The target was an LRR 5 domain-containing protein from Cucujiformia, possibly a single domain of it.

Target sequence: MLLKLGAIQIHNGFQFSLNKLDLSGTENAPVAVQDVRRFRNLRVLSLSRLSQQILSVEDFLEFGTDLEELKITFGHLQIIKNNAFKHVHGLKKLQLSDNKINNIENNAFVDISHSLVSLKLFHAFSSSVQNFPTEAIKTLSNLEELDISNNEIKNMPDTSFHFLKKLKRLSIQDNIIEIVYKGTFQVIINFMLI

Starting antibody Fv, with heavy (HC) and light (LC) chains each numbered sequentially: VH: EVQLQQSGTVLARPGASVKMSCKASGYTFTRHTMHWVKQRPGQGLEWIGTILPRYGDPSYNQKFKGKAKLTAVTSASTAYMEVSSLTNEDSAVYYCTRANKKLKIAFDYWGQGTSVTVSS VL: DVLMTQTPLSLPVSLGDQASISCRSSQSLLLLDGTNYLEWYLQKPGQSPKLLIYKVSNRFSGVPDRFSGSGSGTDFTLKISRVEAEDLGVYYCFQHSLYYTFGGGTKLEIK

Here is the predicted structure of the unmutated complex.
Amino acid sequence: MLLKLGAIQIHNGFQFSLNKLDLSGTENAPVAVQDVRRFRNLRVLSLSRLSQQILSVEDFLEFGTDLEELKITFGHLQIIKNNAFKHVHGLKKLQLSDNKINNIENNAFVDISHSLVSLKLFHAFSSSVQNFPTEAIKTLSNLEELDISNNEIKNMPDTSFHFLKKLKRLSIQDNIIEIVYKGTFQVIINFMLI
Amino acid sequence: EVQLQQSGTVLARPGASVKMSCKASGYTFTRHTMHWVKQRPGQGLEWIGTILPRYGDPSYNQKFKGKAKLTAVTSASTAYMEVSSLTNEDSAVYYCTRANKKLKIAFDYWGQGTSVTVSS
Amino acid sequence: DVLMTQTPLSLPVSLGDQASISCRSSQSLLLLDGTNYLEWYLQKPGQSPKLLIYKVSNRFSGVPDRFSGSGSGTDFTLKISRVEAEDLGVYYCFQHSLYYTFGGGTKLEIK
Repeated sequence: MLLKLGAIQIHNGFQFSLNKLDLSGTENAPVAVQDVRRFRNLRVLSLSRLSQQILSVEDFLEFGTDLEELKITFGHLQIIKNNAFKHVHGLKKLQLSDNKINNIENNAFVDISHSLVSLKLFHAFSSSVQNFPTEAIKTLSNLEELDISNNEIKNMPDTSFHFLKKLKRLSIQDNIIEIVYKGTFQVIINFMLI
Repeated sequence: EVQLQQSGTVLARPGASVKMSCKASGYTFTRHTMHWVKQRPGQGLEWIGTILPRYGDPSYNQKFKGKAKLTAVTSASTAYMEVSSLTNEDSAVYYCTRANKKLKIAFDYWGQGTSVTVSS
Repeated sequence: DVLMTQTPLSLPVSLGDQASISCRSSQSLLLLDGTNYLEWYLQKPGQSPKLLIYKVSNRFSGVPDRFSGSGSGTDFTLKISRVEAEDLGVYYCFQHSLYYTFGGGTKLEIK
């Protein structure tokens, strides 16, 4: 029995032994996050060219808790819903670069708040997103790396990084930031500022 | 002014590999994604793949996965494509082209093309 | 699996005529935010393709206003109000709403 996954046909049973998967959507067989939900032992998942526009809790319902790294790049994501990562709460690294995100809901990352150490949002946003997503990011208390460079962010409150006490590397270059308040970087205790 | 300067014409034998270059100038190389496009003689355009120079992350058209390898050297502002196991079907002009991420344009500037001829 | 079908394959015109080129997608290109990522390119003989129109109807910098684009969803049109000699070549539509797909091309040529 063959499983279809994008343009790839996978023999039934293989889904229990694989821990790394790198997959691209094709013109013949689009790929969404839910198409890989049967791979319950994945530790690393990289998906590109997804047709999916909304990331939500339903996408990860059947995933195992072993997922540590997730990349969704070169895609069409627009909305990251509250609690989207509830079922993958051990996630350590998340990259959503080169998408069209116009909304990260305030509780989108709450379930990975203690596990996430790296968040990469390079070219991740629609040009309509001009505000630093403070509410979504502030709960990531163990975050060591944040990249929000090459977006159209204009407004960064002076509390933007207040709660990111473990931050070691910050990339915010190539935005349109108008004002940097003197308190903005005051709580960052690492040496990697742009 | 944005310019993408590609390496010169290649004559190759079947089974060989070719690595071609695309040197970018007039903009910050890491700000924009680079794409590669194939055009066989007298035929249309075919998207090969893309690379994020900042992270070196490639993504491929499934047809070209394993055939093409995309890399970038940010210190040299240069993207590379290697095409392996060459056959007559690989004889084409190969373009590099830049995405404009701010305007959300797939291909705003194009290189002049690299012609590859696989001897038959 | 978005297919992009252009019609006609060849469009003979006299200089000064209006030209109209159709591009149809096998799936809707309309995203949740109301955007269709559809572009038009012109490739003149011996040259690289050049961008004309992005997001259906926006002319790229330096593109004459005789070029206009329209459409939404699955049906898109490029119009040239008065064809000039420099407009001759092959026109490609391209979509990046769902993966990356070129149309097959339309050759604009003199009658």

None of these binders was made or assayed; all structures and outcomes were computed.

## Variant 1: CDR-H2, H3 and L3

HC p.Asp57Glu, HC p.Lys104Ser and LC p.Tyr99Phe were applied to the starting design, which had no reliable pose from which to read contacts.

The variant ranked far better and became the reference. HC Glu57 formed a salt bridge with target Lys71, HC Ser104 hydrogen-bonded to target Ser127, and LC Phe99 lay against target Arg49, its backbone bonding to target His76. Glutamate's longer reach may have helped, but no mutation was tested alone.

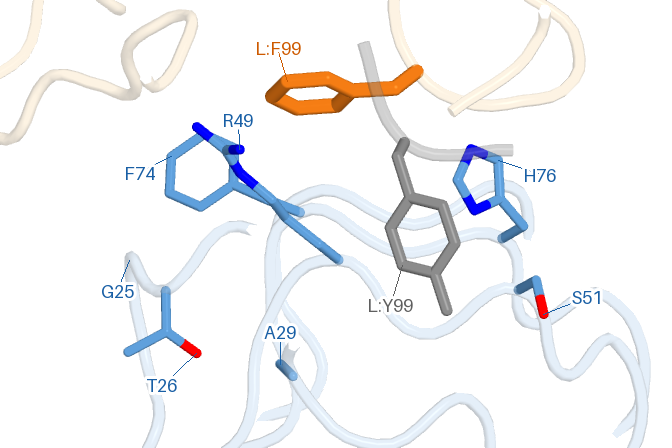
LC p.Tyr99Phe near target Arg49, Phe74 and His76, with the old side chain gray, the new orange and target residues blue. In every panel, a dashed line is a polar contact in that particular model; the discussion ignores those that don't recur across predictions.

## Variant 2: CDR-H1 and L1

HC p.Thr33Asn replaced a hydrogen-bond partner of target His123. LC p.Asp33Gly removed a side chain that rested on target Gln78, to which the residue's backbone also bonded.

Predicted affinity was far lower, and no dependable pose remained. Glycine may have loosened CDR-L1, or asparagine may have fitted poorly beside target His123.

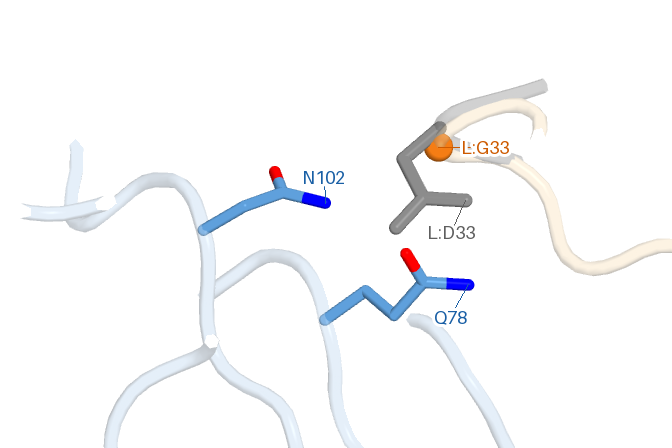
LC p.Asp33Gly with target Gln78 and Asn102.

## Variant 3: CDR-H1 and L1

HC p.Arg31Ile changed a residue that formed a salt bridge with target Glu152, lay against Asp174 and bonded to the Asn175 backbone. Alongside it came LC p.Leu32Asn, where leucine touched target Gln53 and Ile54, and LC p.Tyr37Phe, where tyrosine grazed target Lys100.

This was a far poorer predicted binder. The pose shifted: HC Ile31 met target Phe122, Asn150 and Asp174, LC Asn32 moved to target Gln78, and LC Phe37 leaned on target Lys100. Losing both a charge pair and leucine's packing probably outweighed these gains.

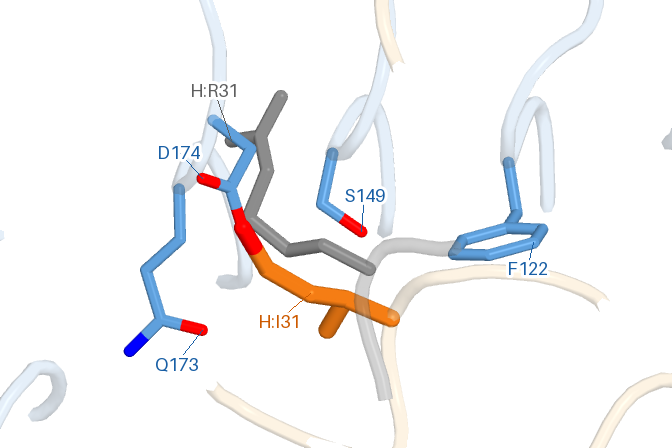
HC p.Arg31Ile near target Phe122 and Asp174, with the old binder laid onto the new pose.

## Variant 4: CDR-H1

HC p.Arg31Ser, on its own, shortened the side chain that reached target Glu152, Asp174 and Asn175.

It ranked worse than the reference. Serine still touched target Asp174 and made a backbone hydrogen bond to Asn150, but the salt bridge was gone. The pose moved, and HC Thr30 lost its bond to target Asp174. Arginine's length and charge therefore seemed to anchor CDR-H1 on this acidic patch.

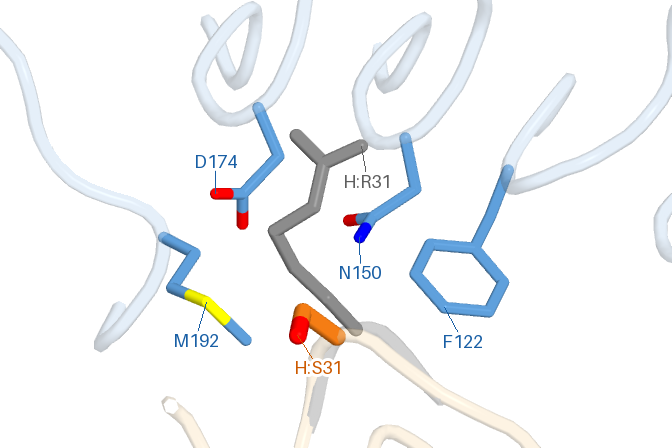
HC p.Arg31Ser near target Asn150 and Asp174, with the old binder superposed on the new pose.

## Variant 5: CDR-L1 and L3

LC p.Tyr37Phe, at the light contact with target Lys100, was paired with LC p.Phe99Leu. The phenylalanine had lain against target Arg49 and bonded through its backbone to His76.

The pair gave far lower predicted affinity, with no trustworthy pose. A flat ring may suit arginine's planar, charged end better than leucine does, although the lost hydroxyl at LC 37 could also have mattered.

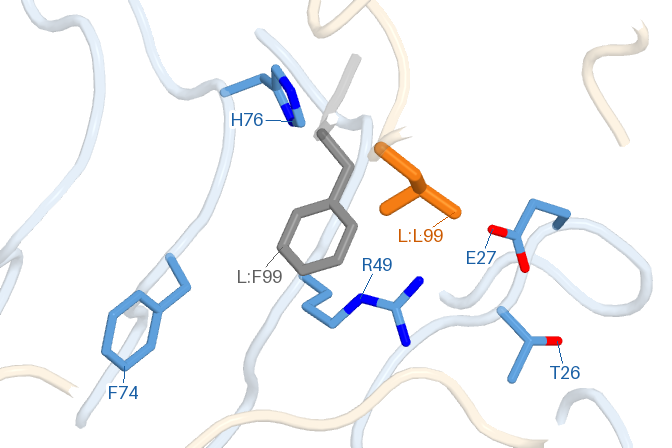
LC p.Phe99Leu with target Arg49, Phe74 and His76.

## Variant 6: CDR-H2 and H3

HC p.Ser59Thr added a methyl group to a residue touching target Phe74, while HC p.Ser104Arg replaced a hydrogen-bond partner of target Ser127.

The result ranked far worse and could not be placed reliably on the target. The unplaced starting design had lysine at HC 104, so a long cation there may have been unfavorable. Crowding by threonine was also possible.

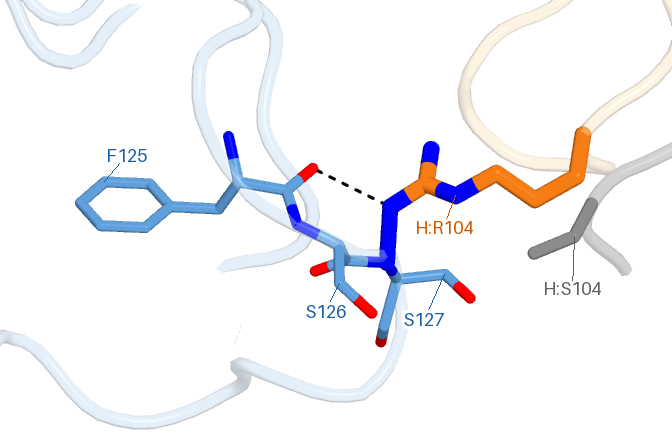
HC p.Ser104Arg beside target Phe125, Ser126 and Ser127.

## Variant 7: CDR-H1 and L3

HC p.Thr33His put a ring where threonine had bonded to target His123. LC p.Phe99Tyr restored the original residue at the contact with target Arg49 and His76.

A better predicted binder resulted, and both mutations were carried forward. HC His33 nestled against target Phe74 and His123 and hydrogen-bonded to Asp98. LC Tyr99 kept phenylalanine's contacts, and LC Asp1 gained a salt bridge with target Arg49. Histidine's mix of aromatic and polar character plausibly suited this site, though its contribution was not isolated.

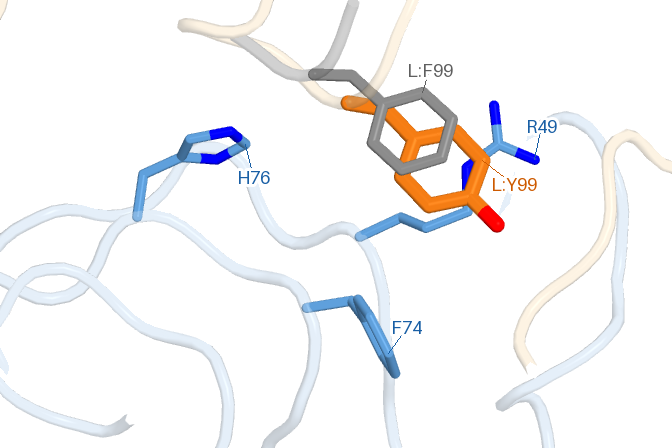
LC p.Phe99Tyr with target Arg49, Phe74 and His76.

## Variant 8: CDR-H1, H3 and L3

HC p.Thr30Arg altered a residue hydrogen-bonded to target Asn150 and Asp174. It came with HC p.Lys102Arg and LC p.Ser97Tyr, at residues whose backbones bonded to target Ser127 and His76, respectively.

Predicted affinity fell far below that of the reference. Yet HC Arg30 formed a salt bridge with target Asp174, HC Arg102 reached target Glu152, and LC Tyr97 added contact with target His76. HC 30 lost its bond to target Asn150, and HC Leu52 left target Phe122 and Asn150, suggesting that the added bulk disturbed neighboring packing.

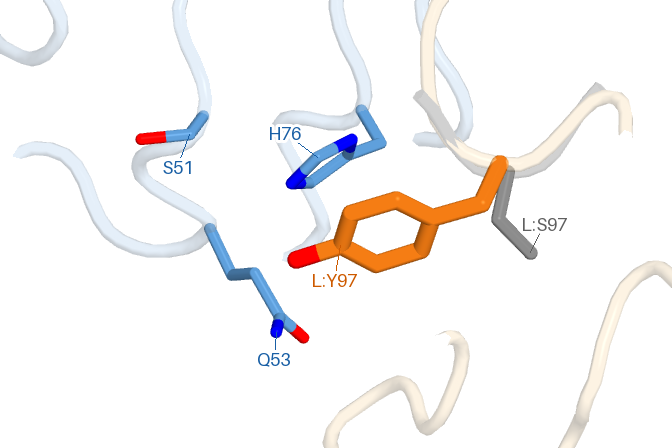
LC p.Ser97Tyr with target Ser51, Gln53 and His76.

## Variant 9: CDR-H3

HC p.Ile105Asp introduced an acid where isoleucine had made no lasting contact with the target.

This variant ranked better and became the reference. HC Asp105 hydrogen-bonded to target His123, and the backbone of HC Lys101 took up a bond to target Ser127 as HC Ser104 lost its own. A short carboxylate able to accept a hydrogen bond from histidine was the likely advantage.

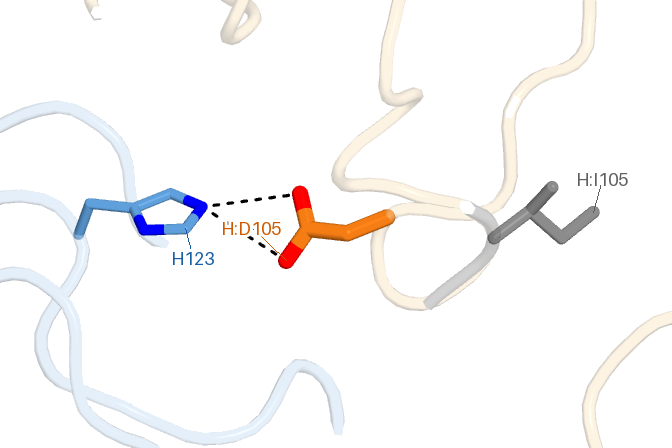
HC p.Ile105Asp with target His123.

## Variant 10: CDR-H2 and L1

HC p.Leu52Lys placed a charge where leucine met target Phe122 and Asn150, and HC p.Arg54Tyr changed a residue resting on target Gln173. LC p.Leu31Gly removed a side chain touching target Gln53, His76 and Gln78.

Together they made a far poorer predicted binder. In a shifted pose, HC Lys52 formed a salt bridge with target Asp98 and HC Tyr54 bonded to target Gln173, but LC Gly31 only brushed target Gln78. HC Thr30 also lost its hydrogen bonds. The new polar contacts apparently could not replace the leucines' packing.

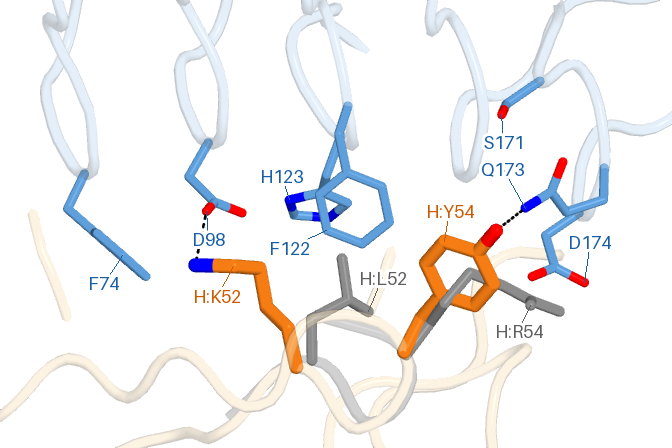
HC p.Leu52Lys and p.Arg54Tyr near target Asp98, Phe122 and Gln173.

## Variant 11: CDR-L3

LC p.Ser97Arg enlarged a residue that only skimmed target His76 and Lys100.

The variant ranked worse. Arginine lay against target His76 and bonded to it through its backbone, while LC His96 lost its backbone bond to target Lys100. Bulk, or positive charge near that lysine, may have been unfavorable, but the contacts left the cause uncertain.

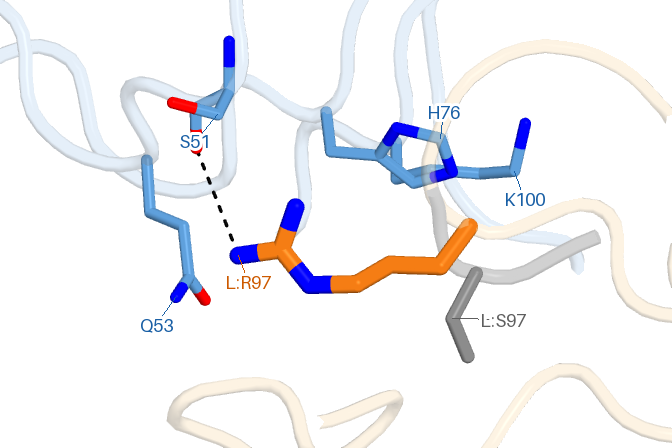
LC p.Ser97Arg with target His76 and Lys100.

## Variant 12: CDR-H1 and L3

HC p.Thr28Phe changed a marginal contact with target Asp174, and LC p.Tyr99Phe altered the ring on target Arg49. HC p.Arg31Lys replaced the arginine engaging target Asn150, Asn151, Glu152, Asp174 and Asn175.

Predicted affinity was lower. HC Phe28 found no steady partner, and LC Phe99 stayed on target Arg49. HC Lys31 still met target Asn150 and Asp174 but lost the salt bridge and the bonds to the target backbone. Charge alone was probably insufficient without arginine's branched hydrogen-bonding group, though the other mutations may have contributed.

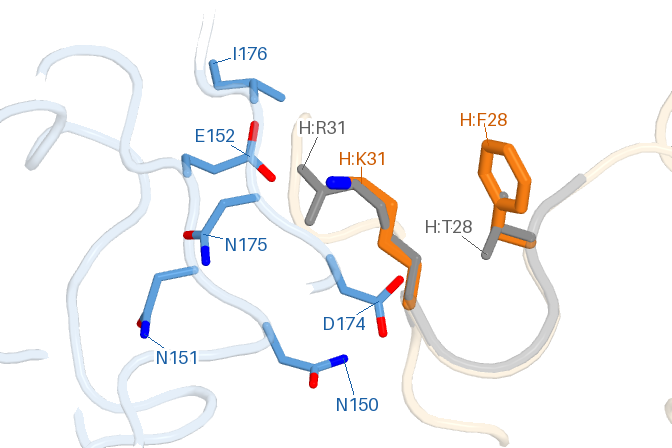
HC p.Arg31Lys and p.Thr28Phe near target Asn150, Glu152 and Asp174.

## Variant 13: CDR-H3

HC p.Lys101Arg exchanged a residue that lay against target His123, Asn151 and Glu152 and hydrogen-bonded to Phe125 and Ser127.

It ranked about the same, so the reference stayed. Arginine traded the packing on target Asn151 and Glu152 for hydrogen bonds to the Asn150 backbone and Ser127, apparently an even exchange.

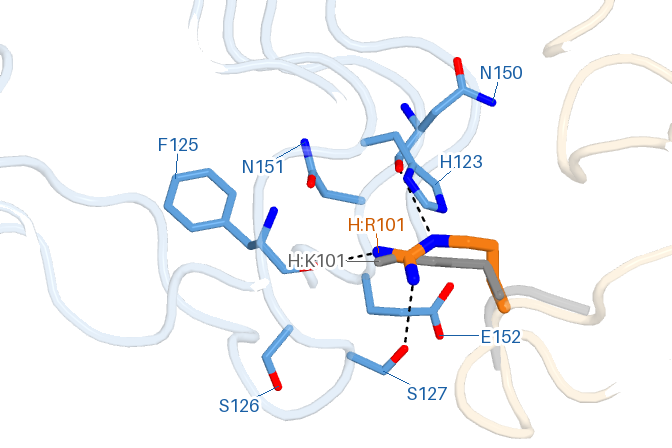
HC p.Lys101Arg among target His123, Phe125, Ser127 and Asn150.

## Variant 14: CDR-H3

HC p.Asp105Val substituted a nonpolar side chain for the acid bonded to target His123.

This was a poorer predicted binder. Valine, like the earlier isoleucine, made no persistent target contact, which supported the inference that the bond to target His123 mattered.

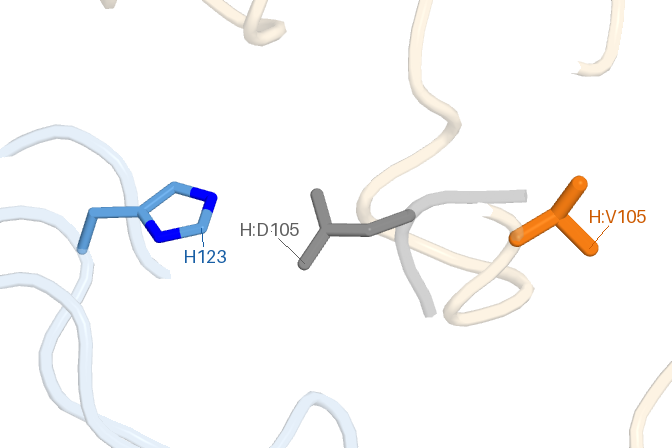
HC p.Asp105Val with target His123.

## The final design and the target's preferences

Variant 9 was the best overall, ranking far better than the start with a confidently predicted interface. It carried HC p.Thr33His, p.Asp57Glu, p.Lys104Ser and p.Ile105Asp, with the LC back at its original sequence.

Final sequence: VH: EVQLQQSGTVLARPGASVKMSCKASGYTFTRHHMHWVKQRPGQGLEWIGTILPRYGEPSYNQKFKGKAKLTAVTSASTAYMEVSSLTNEDSAVYYCTRANKKLSDAFDYWGQGTSVTVSS VL: DVLMTQTPLSLPVSLGDQASISCRSSQSLLLLDGTNYLEWYLQKPGQSPKLLIYKVSNRFSGVPDRFSGSGSGTDFTLKISRVEAEDLGVYYCFQHSLYYTFGGGTKLEIK

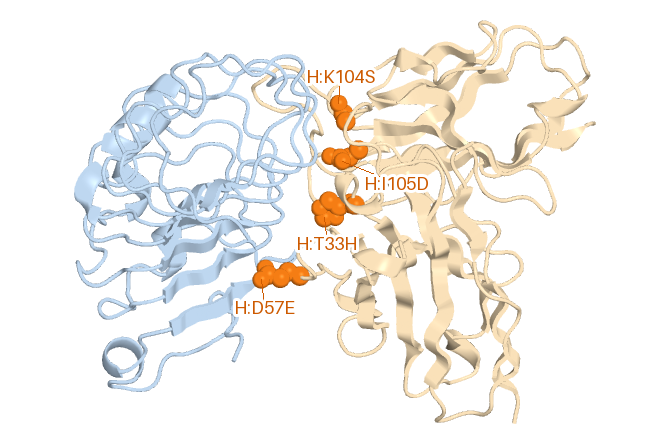
The final complex, with the target pale blue, the binder pale orange and side chains differing from the start as orange spheres.

Single mutations gave the clearest guidance. The predictions favored arginine at HC 31 for the acidic patch at target Glu152 and Asp174, and aspartate at HC 105 for target His123. Lysine or arginine served at HC 101, while serine was preferred to arginine at LC 97.

On the weaker evidence of combined mutations, they favored histidine at HC 33 among target Phe74, Asp98 and His123, glutamate at HC 57 facing target Lys71, and an aromatic ring at LC 99 on target Arg49. They also supported keeping leucine at HC 52 against target Phe122, and at LC 31 and 32 against the loops bearing target Gln53 and Gln78.

The predictions argued against nonpolar residues at HC 105 and, more tentatively, against glycine at LC 31 or 33 and long cations at HC 30 or 104. A new salt bridge did not ensure higher predicted affinity when existing packing was lost.